Scientist: The binder covers an exposed strand and a neighbouring helix on leucine-responsive regulatory protein from Pseudomonadota. We start with a 63-residue minibinder.

Target: MSKLDKIDKTILSVLQEDARITNLDIAKKVGLSASACLRRVTSLEKSGIIQSYNAEFDLSKLGHDVLVLVRITLQGQSAAMMSEFEEAAKQIPQILACFLIAGEEDYLLRIAAKDVTDFGKIHANYLSALPNVLRMESNFVLRPVFNRGLDANTF

Starting binder: SKEKEESDRRFKEMLKLIAEALKLYRADPSVDLKKYGFTNLPIIWRKDEKGNGYFEFTIKLKQ

Predicted structure:
């Protein structure tokens, strides 16, 4: 269950490239019957190796041209303070990612905005209201160079 | 308050500078914004000891 064989890795690679592929076509690619392939895919899903299936959007084409990285320092390091911040941050849909990090800052956020003015409104209305925040440092992304998942062939 | 009004004014000025820098870069990606001092355009927000939030201006001039 926890160890991937070559067939499992090929299934993951195929799904990574086209998650809309049919089970029949996966089965053809890996040399399994449809039922054997379905069992393998279901096992990968049930184990949590495949967490979810999602569409990925080009945000610039949807009018969100600005990405901002925000470094957060909390007033304290208690579990209660962190939990309160994290729960509040989850409610802000413009926050695309939130990482608890090791270092001088506590969190790194990735935020999408329509433009710089829109980020100003997001900051004033939502970020400044986040609980337990001592300091925020916002850096605008000049150009998103790339963002991608780990290639399934490296497992 | 007067401090909040000044903080809001500086915030708007910082946003204008950042918008102009992005516009410049998008018009000509060969522009080295770092050579013109734009590398230090973070927006810093901080709470003081009383819990009041304000923006800090952090652009530093080259010596």
């Amino acid at each position: 269950m926890s160890k991937l064989d070559k067939i499992d890795k090929t299934i993951l690679s195929v799904l990574q490239e086209d998650a809309r592929i049919t089970n029949l076509d996966i089965a053809k690619k890996v040399g399994l019957s449809a039922s054997a392939c379905l069992r393998r895919v279901t096992s990968l899903e049930k184990s949590g190796i495949i967490q979810s299936y999602n569409a990925e959007f080009d945000l610039s084409k949807l009018g969100h041209d600005v990405l901002v990285l925000v470094r957060i320092t909390l007033q304290g390091q208690s579990a209660a303070m962190m939990s309160e911040f994290e729960e509040a941050a989850k409610q802000i849909p413009q926050i695309l990612a939130c990482f608890l990090i090791a270092g001088e800052e506590d969190y790194l956020l990735r935020i999408a905005a329509k433009d710089v003015t829109d980020f100003g409104k997001i900051h004033a209305n939502y970020l400044s209201a986040l609980p337990n925040v001592l300091r925020m440092e916002s850096n605008f992304v000049l150009r998103p160079v790339f963002n991608r998942g780990l290639d399934a062939n490296t497992f | 308050s007067k401090e909040k009004e000044e903080s809001d004014r500086r915030f708007k000025e910082m946003l204008k500078l950042i918008a102009e820098a992005l516009k410049l870069y998008r018009a000509d990606p060969s522009v080295d914004l770092k050579k013109y001092g734009f590398t230090n355009l973070p927006i810093i927000w901080r709470k003081d000891e009383k819990g009041n939030g304000y923006f800090e201006f952090t652009i530093k001039l080259k010596q």

How do they meet?

Colleague: The binder's first strand pairs with the target's, backbone to backbone, between L134 and S138, while its helix lies across target V116, F140 and L142. The structures are computed, so every effect on binding is a prediction rather than a measurement. Each round mutates the best design so far, the parent.

Scientist: What does L15A+R46Y do?

Colleague: It comes out far behind in the prediction, with no reliable placement on the target. In the parent, helix residue L15 touches target V116, and strand residue R46 lies against target R135. Tyrosine removes that pairing of like charges, but alanine shortens a hydrophobic contact. Their effects can't be separated.

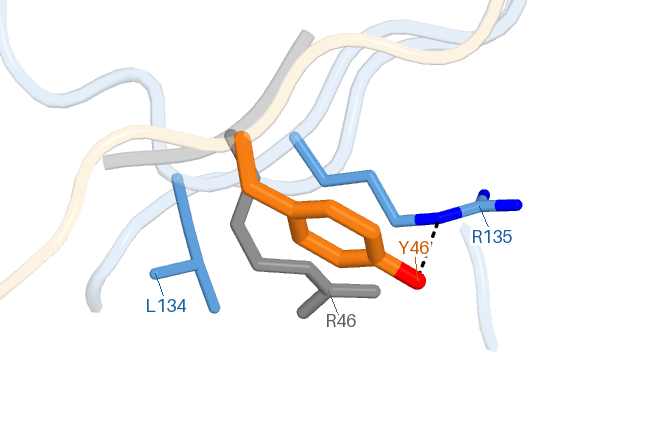
R46Y near target L134 and R135, with the old side chain gray, the new one orange and target residues blue. Throughout, dashed lines are the polar contacts of just the one model drawn; the text follows the consensus of the predictions, so the two can differ.

Scientist: How about Y25V+W45V?

Colleague: A large predicted loss, and the binding position is uncertain. The parent's Y25, on the helix, touches target L142 and hydrogen-bonds to R143. Its strand residue W45 spreads over target H123, S128, V133 and M136. Valine probably lacks the reach to replace either ring.

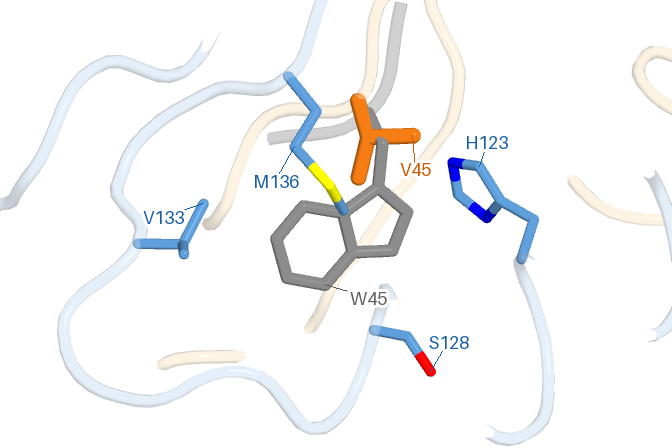
W45V beside target H123, S128, V133 and M136.

Scientist: And F11M+L22Q+K47F?

Colleague: Predicted affinity is much lower, again without a dependable complex. The parent's helix sets F11 against target G120 and H123, and L22 against L142, while K47 bonds to target L134 through the backbone. Losing a ring or putting polar glutamine against leucine could hurt, but no mutation is isolated.

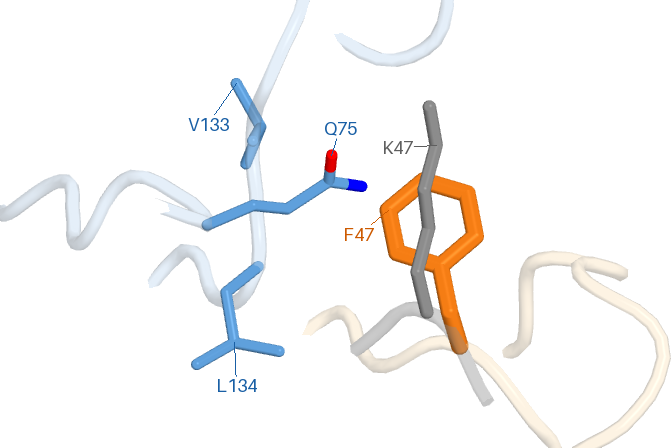
K47F with target Q75, V133 and L134.

Scientist: What happens with R26Q+I44T?

Colleague: This falls far behind in the prediction, and its placement is unresolved. The parent's R26 reaches from the helix to the backbone of target D65, and I44 lies along R135 and E137. Shorter glutamine may miss that hydrogen bond, and threonine offers less hydrophobic surface.

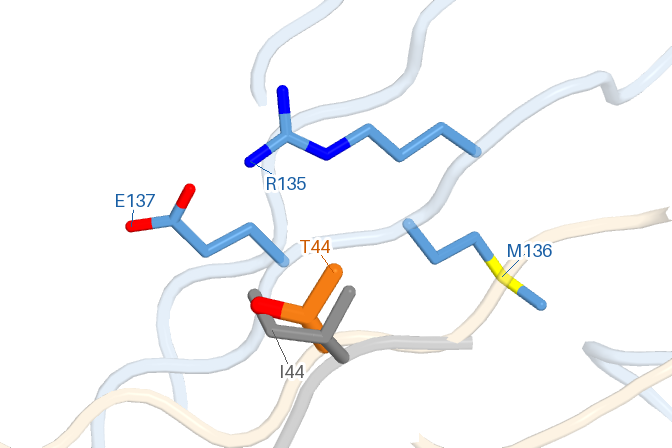
I44T alongside target R135, M136 and E137.

Scientist: Next is A19P+R46Q.

Colleague: The predicted loss is large, with no trustworthy arrangement to inspect. Binder A19 sits within the helix, against target V116. Proline lacks the backbone hydrogen a helix needs, so it is my suspect, although glutamine also changes what faces target R135.

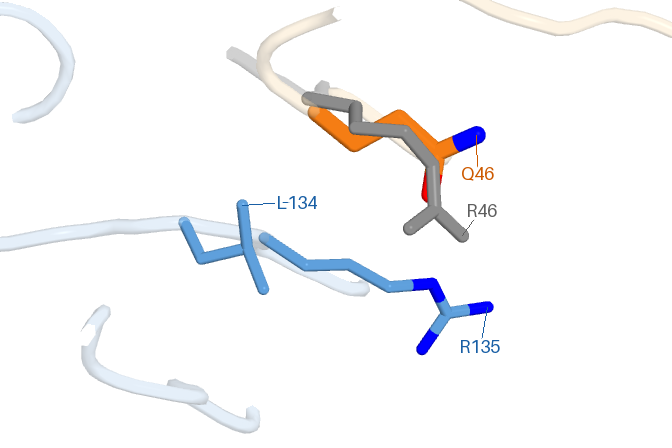
R46Q next to target L134 and R135.

Scientist: What about P42E+I43M+F55Y?

Colleague: It comes out behind in the prediction. Binder E42, in the loop before the first strand, hydrogen-bonds to target N139 but brings negative charge near E137, which proline simply touched. M43 keeps the backbone bond to S138 and trades F140 for F119 and H123. On the second strand, Y55 adds a hydrogen bond to H123, while binder F11 loses that residue. Repulsion and lost packing may outweigh the new bonds.

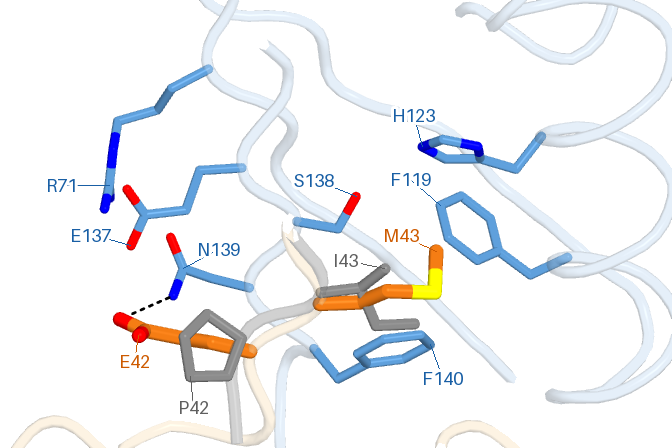
I43M and P42E among target F119, H123, E137, N139 and F140.

Scientist: How does I44V+R46E fare?

Colleague: Predicted affinity is about the same, so the parent stays. Binder V44 still touches target R135 and E137, and E46 replaces like charges with a salt bridge to R135. The smaller valine might offset a benefit, or both mutations might matter little.

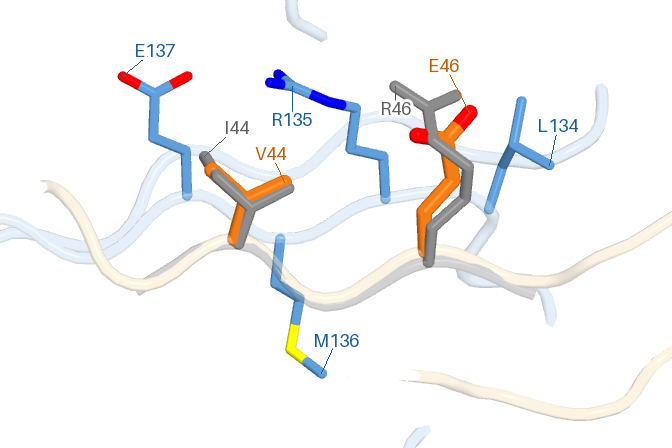
I44V and R46E across from target R135 and E137.

Scientist: And I43F+W45N?

Colleague: That brings a large predicted loss and no convincing complex. The parent's I43 touches target F140, where phenylalanine may be too bulky. Small, polar asparagine is also unlikely to cover the patch that W45 occupies around target M136.

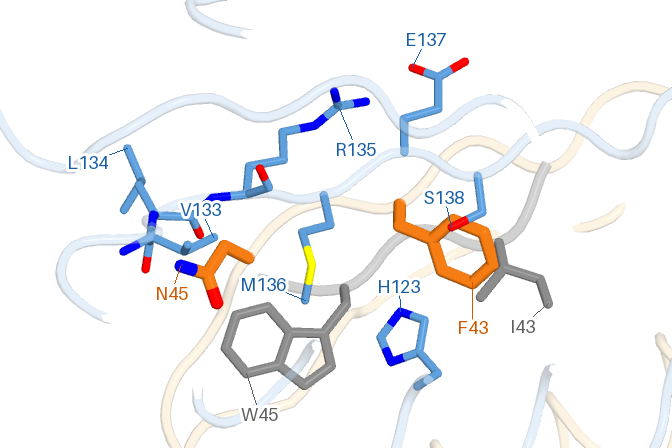
W45N and I43F, overlaid on the parent's pose, near target H123, M136 and S138.

Scientist: What comes of P42T+I43K+W45Y?

Colleague: It lands far behind in the prediction, with its position in doubt. Threonine replaces the proline beside target E137, and tyrosine keeps a smaller ring at binder position 45. Lysine puts a charge where isoleucine met target F140, a plausible cost that this combination can't establish.

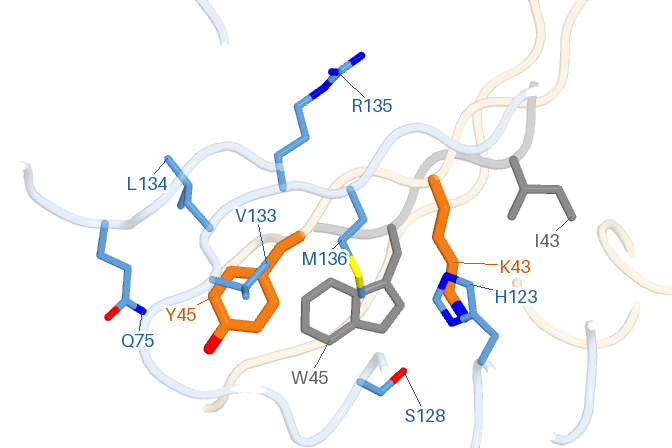
W45Y and I43K, overlaid on the parent's pose, near target H123, S128, V133 and M136.

Scientist: How about Y25Q+P42Y?

Colleague: Predicted affinity is lower. Binder Q25 only grazes target L142 and lacks tyrosine's hydrogen bond to R143. Y42 touches target E137, as proline did, with no new partner. The weakened helix contacts seem the likelier cause.

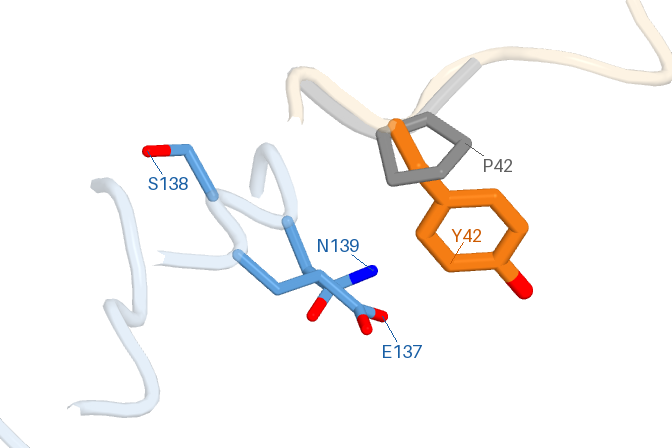
P42Y by target E137, S138 and N139.

Scientist: Then I18L+R46F?

Colleague: A predicted loss. On the binder's helix, I18 touches both target V116 and F140, whereas leucine keeps only F140. F46 still lies against target R135, without the like charge. Leucine branches farther from the backbone, which may fit this spot less well.

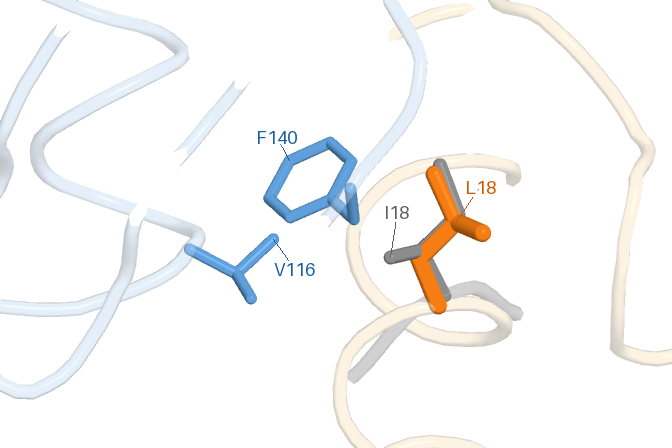
I18L with target V116 and F140.

Scientist: What does L41H+P42L give?

Colleague: This pair comes out behind in the prediction. In the binder's loop, position 41 goes from brushing target S138 to touching L142, and L42 keeps the contact with E137. Those contacts don't explain the loss.

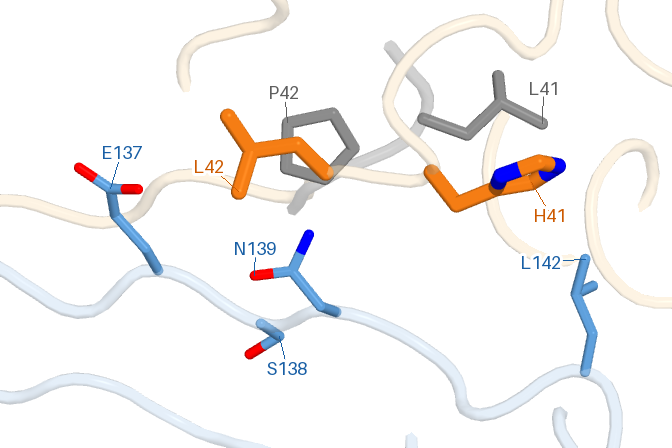
P42L and L41H near target E137, S138, N139 and L142.

Scientist: And M14Q+P42T?

Colleague: Predicted affinity is higher, and this becomes the parent. Binder T42 keeps the contact with target E137 and hydrogen-bonds to N139, without the negative charge glutamate brought. That may be the benefit, but helix position 14 changes too, even though neither residue there has a lasting target contact.

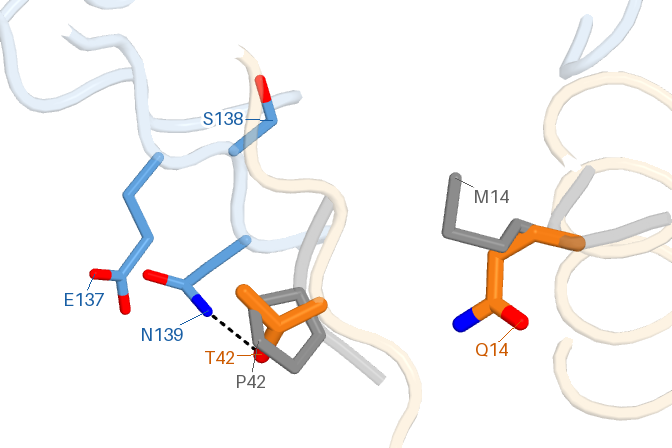
P42T and M14Q, with target E137, S138 and N139.

Scientist: What about I18V+N40D+F57P?

Colleague: It comes out ahead in the prediction, so these mutations carry forward too. Binder V18, branched near the backbone like isoleucine, keeps both target V116 and F140. Loop positions 40 and 57 have no persistent target contact before or after, so the contacts leave the gain unexplained.

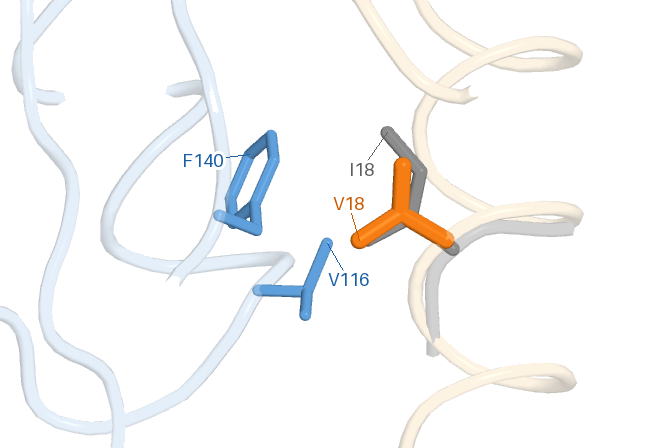
I18V beside target V116 and F140.

Scientist: How does I43L+K47H do?

Colleague: The prediction shows a large loss. Yet binder L43 keeps target F140 and the backbone bond to S138. H47 retains its bond to L134 and adds one to the V133 backbone, and binder R26 now rests against D65. Nothing there accounts for the drop, though leucine generally favors strands less than isoleucine does.

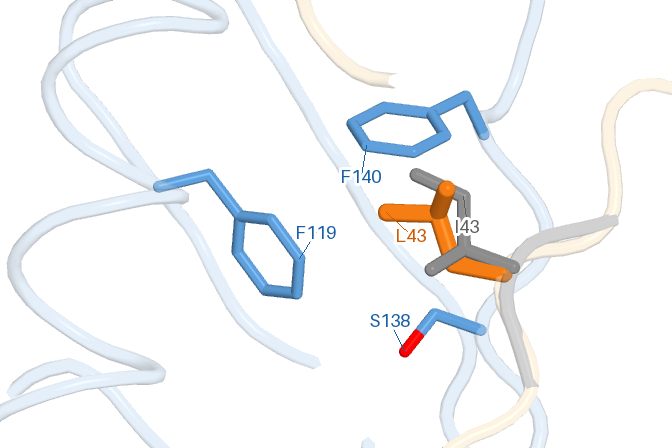
I43L near target F119, S138 and F140.

Scientist: And L22Y+W45Y?

Colleague: They are about level with the parent in the prediction, so it stays. Binder Y22 extends beyond target L142 to V66, V116, F140 and V141, hydrogen-bonding to the V141 backbone. Y45 keeps H123, S128 and M136 but loses V133, and binder R46 sits close to the like charge of R135. Gains and losses may cancel.

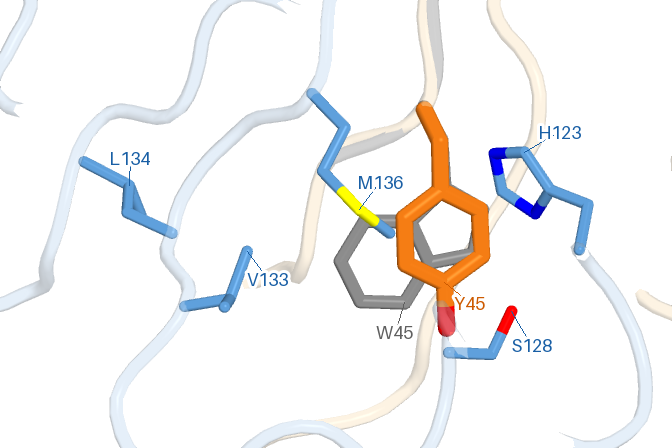
W45Y against target H123, S128, V133 and M136.

Scientist: What happens with Y36K+R46E?

Colleague: A predicted gain, making this the new parent. Binder E46 adds a salt bridge to its contact with target R135, and binder E56 forms one too. Target E137 now touches I44 and no longer T42. Loop position 36 has no regular target contact either way. Matching charges is a plausible reason, but R46E made no clear difference alongside I44V, so K36 or the intervening mutations may matter.

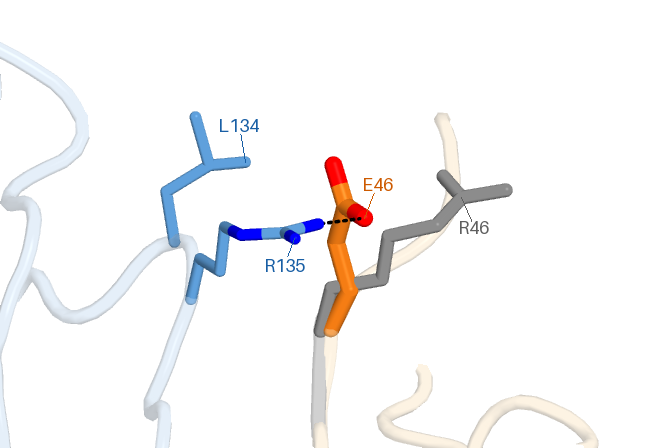
R46E facing target L134 and R135.

Scientist: How about L15V+W45M?

Colleague: Predicted affinity is far lower. Binder V15 still touches target V116, but M45 keeps only H123 and M136, giving up S128 and V133. Binder F55 loses H123, and E56 loses its salt bridge. L41 gains contacts with target F140 and L142, and T42 regains E137, apparently without compensating. Methionine may be too narrow to replace the ring.

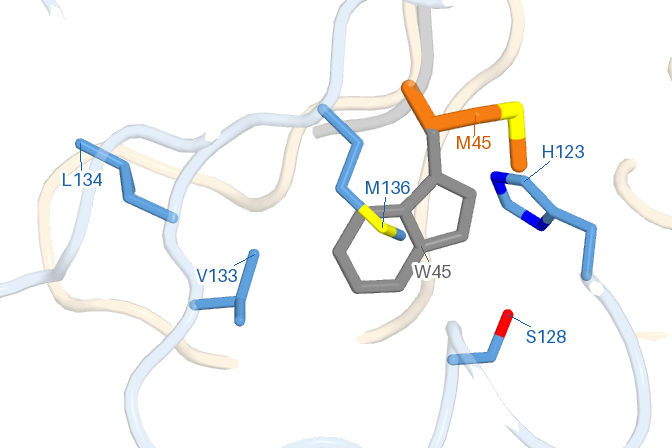
W45M with target H123, S128, V133 and M136.

Scientist: And L15A+E46D?

Colleague: It finishes far behind in the prediction. Binder D46 keeps the salt bridge to target R135, but A15 hardly reaches V116. Binder A19 also loses V116, F11 loses H123, and I44 loses R135. The helix may sit less snugly with alanine, though the shorter aspartate could contribute.

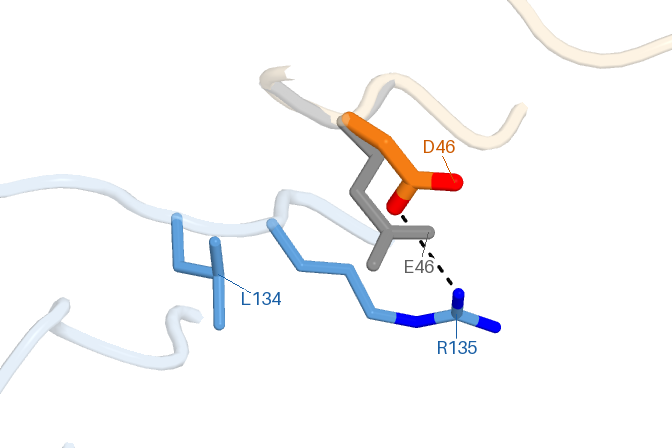
E46D beside target L134 and R135.

Scientist: Which design is best overall?

Colleague: The one carrying M14Q+I18V+Y36K+N40D+P42T+R46E+F57P. It comes out far ahead of the start in the prediction, with a confidently modelled interface.

Final binder: SKEKEESDRRFKEQLKLVAEALKLYRADPSVDLKKKGFTDLTIIWEKDEKGNGYFEPTIKLKQ

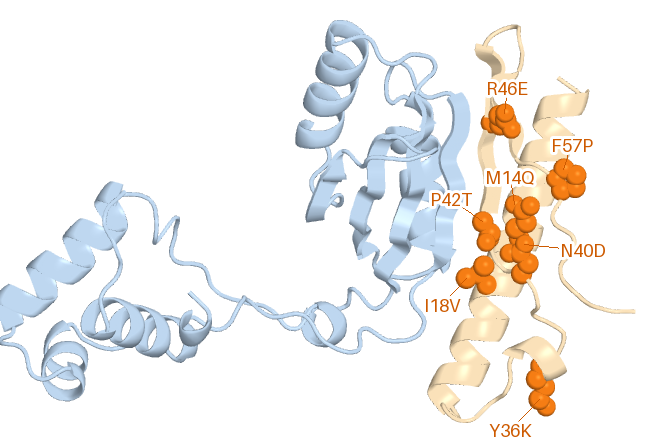
The final complex, with the target pale blue, the binder pale orange and side chains that differ from the start as orange spheres.

Scientist: So what does this target want from a binder?

Colleague: The predictions favor a strand in which binder residues 43, 45 and 47 bond to the backbone of target S138, M136 and L134. Position 43 suits isoleucine against F140, and 45 suits a broad aromatic, preferably tryptophan, with tyrosine holding level only alongside L22Y. On the helix, they favor hydrophobic F11, L15, V18, A19 and L22 across target H123, V116, F140 and L142, with Y25 and R26 bonding to R143 and D65. Neutral threonine at binder position 42 suits target N139, and glutamate at 46 complements R135.

Designs fare worse in the predictions when they shrink L15, replace Y25 or I43, drop the ring at 45, put proline within the helix or set an acid at 42 beside target E137. Every mutation comes in combination, so these preferences are inferences, and added contacts alone don't guarantee a predicted gain.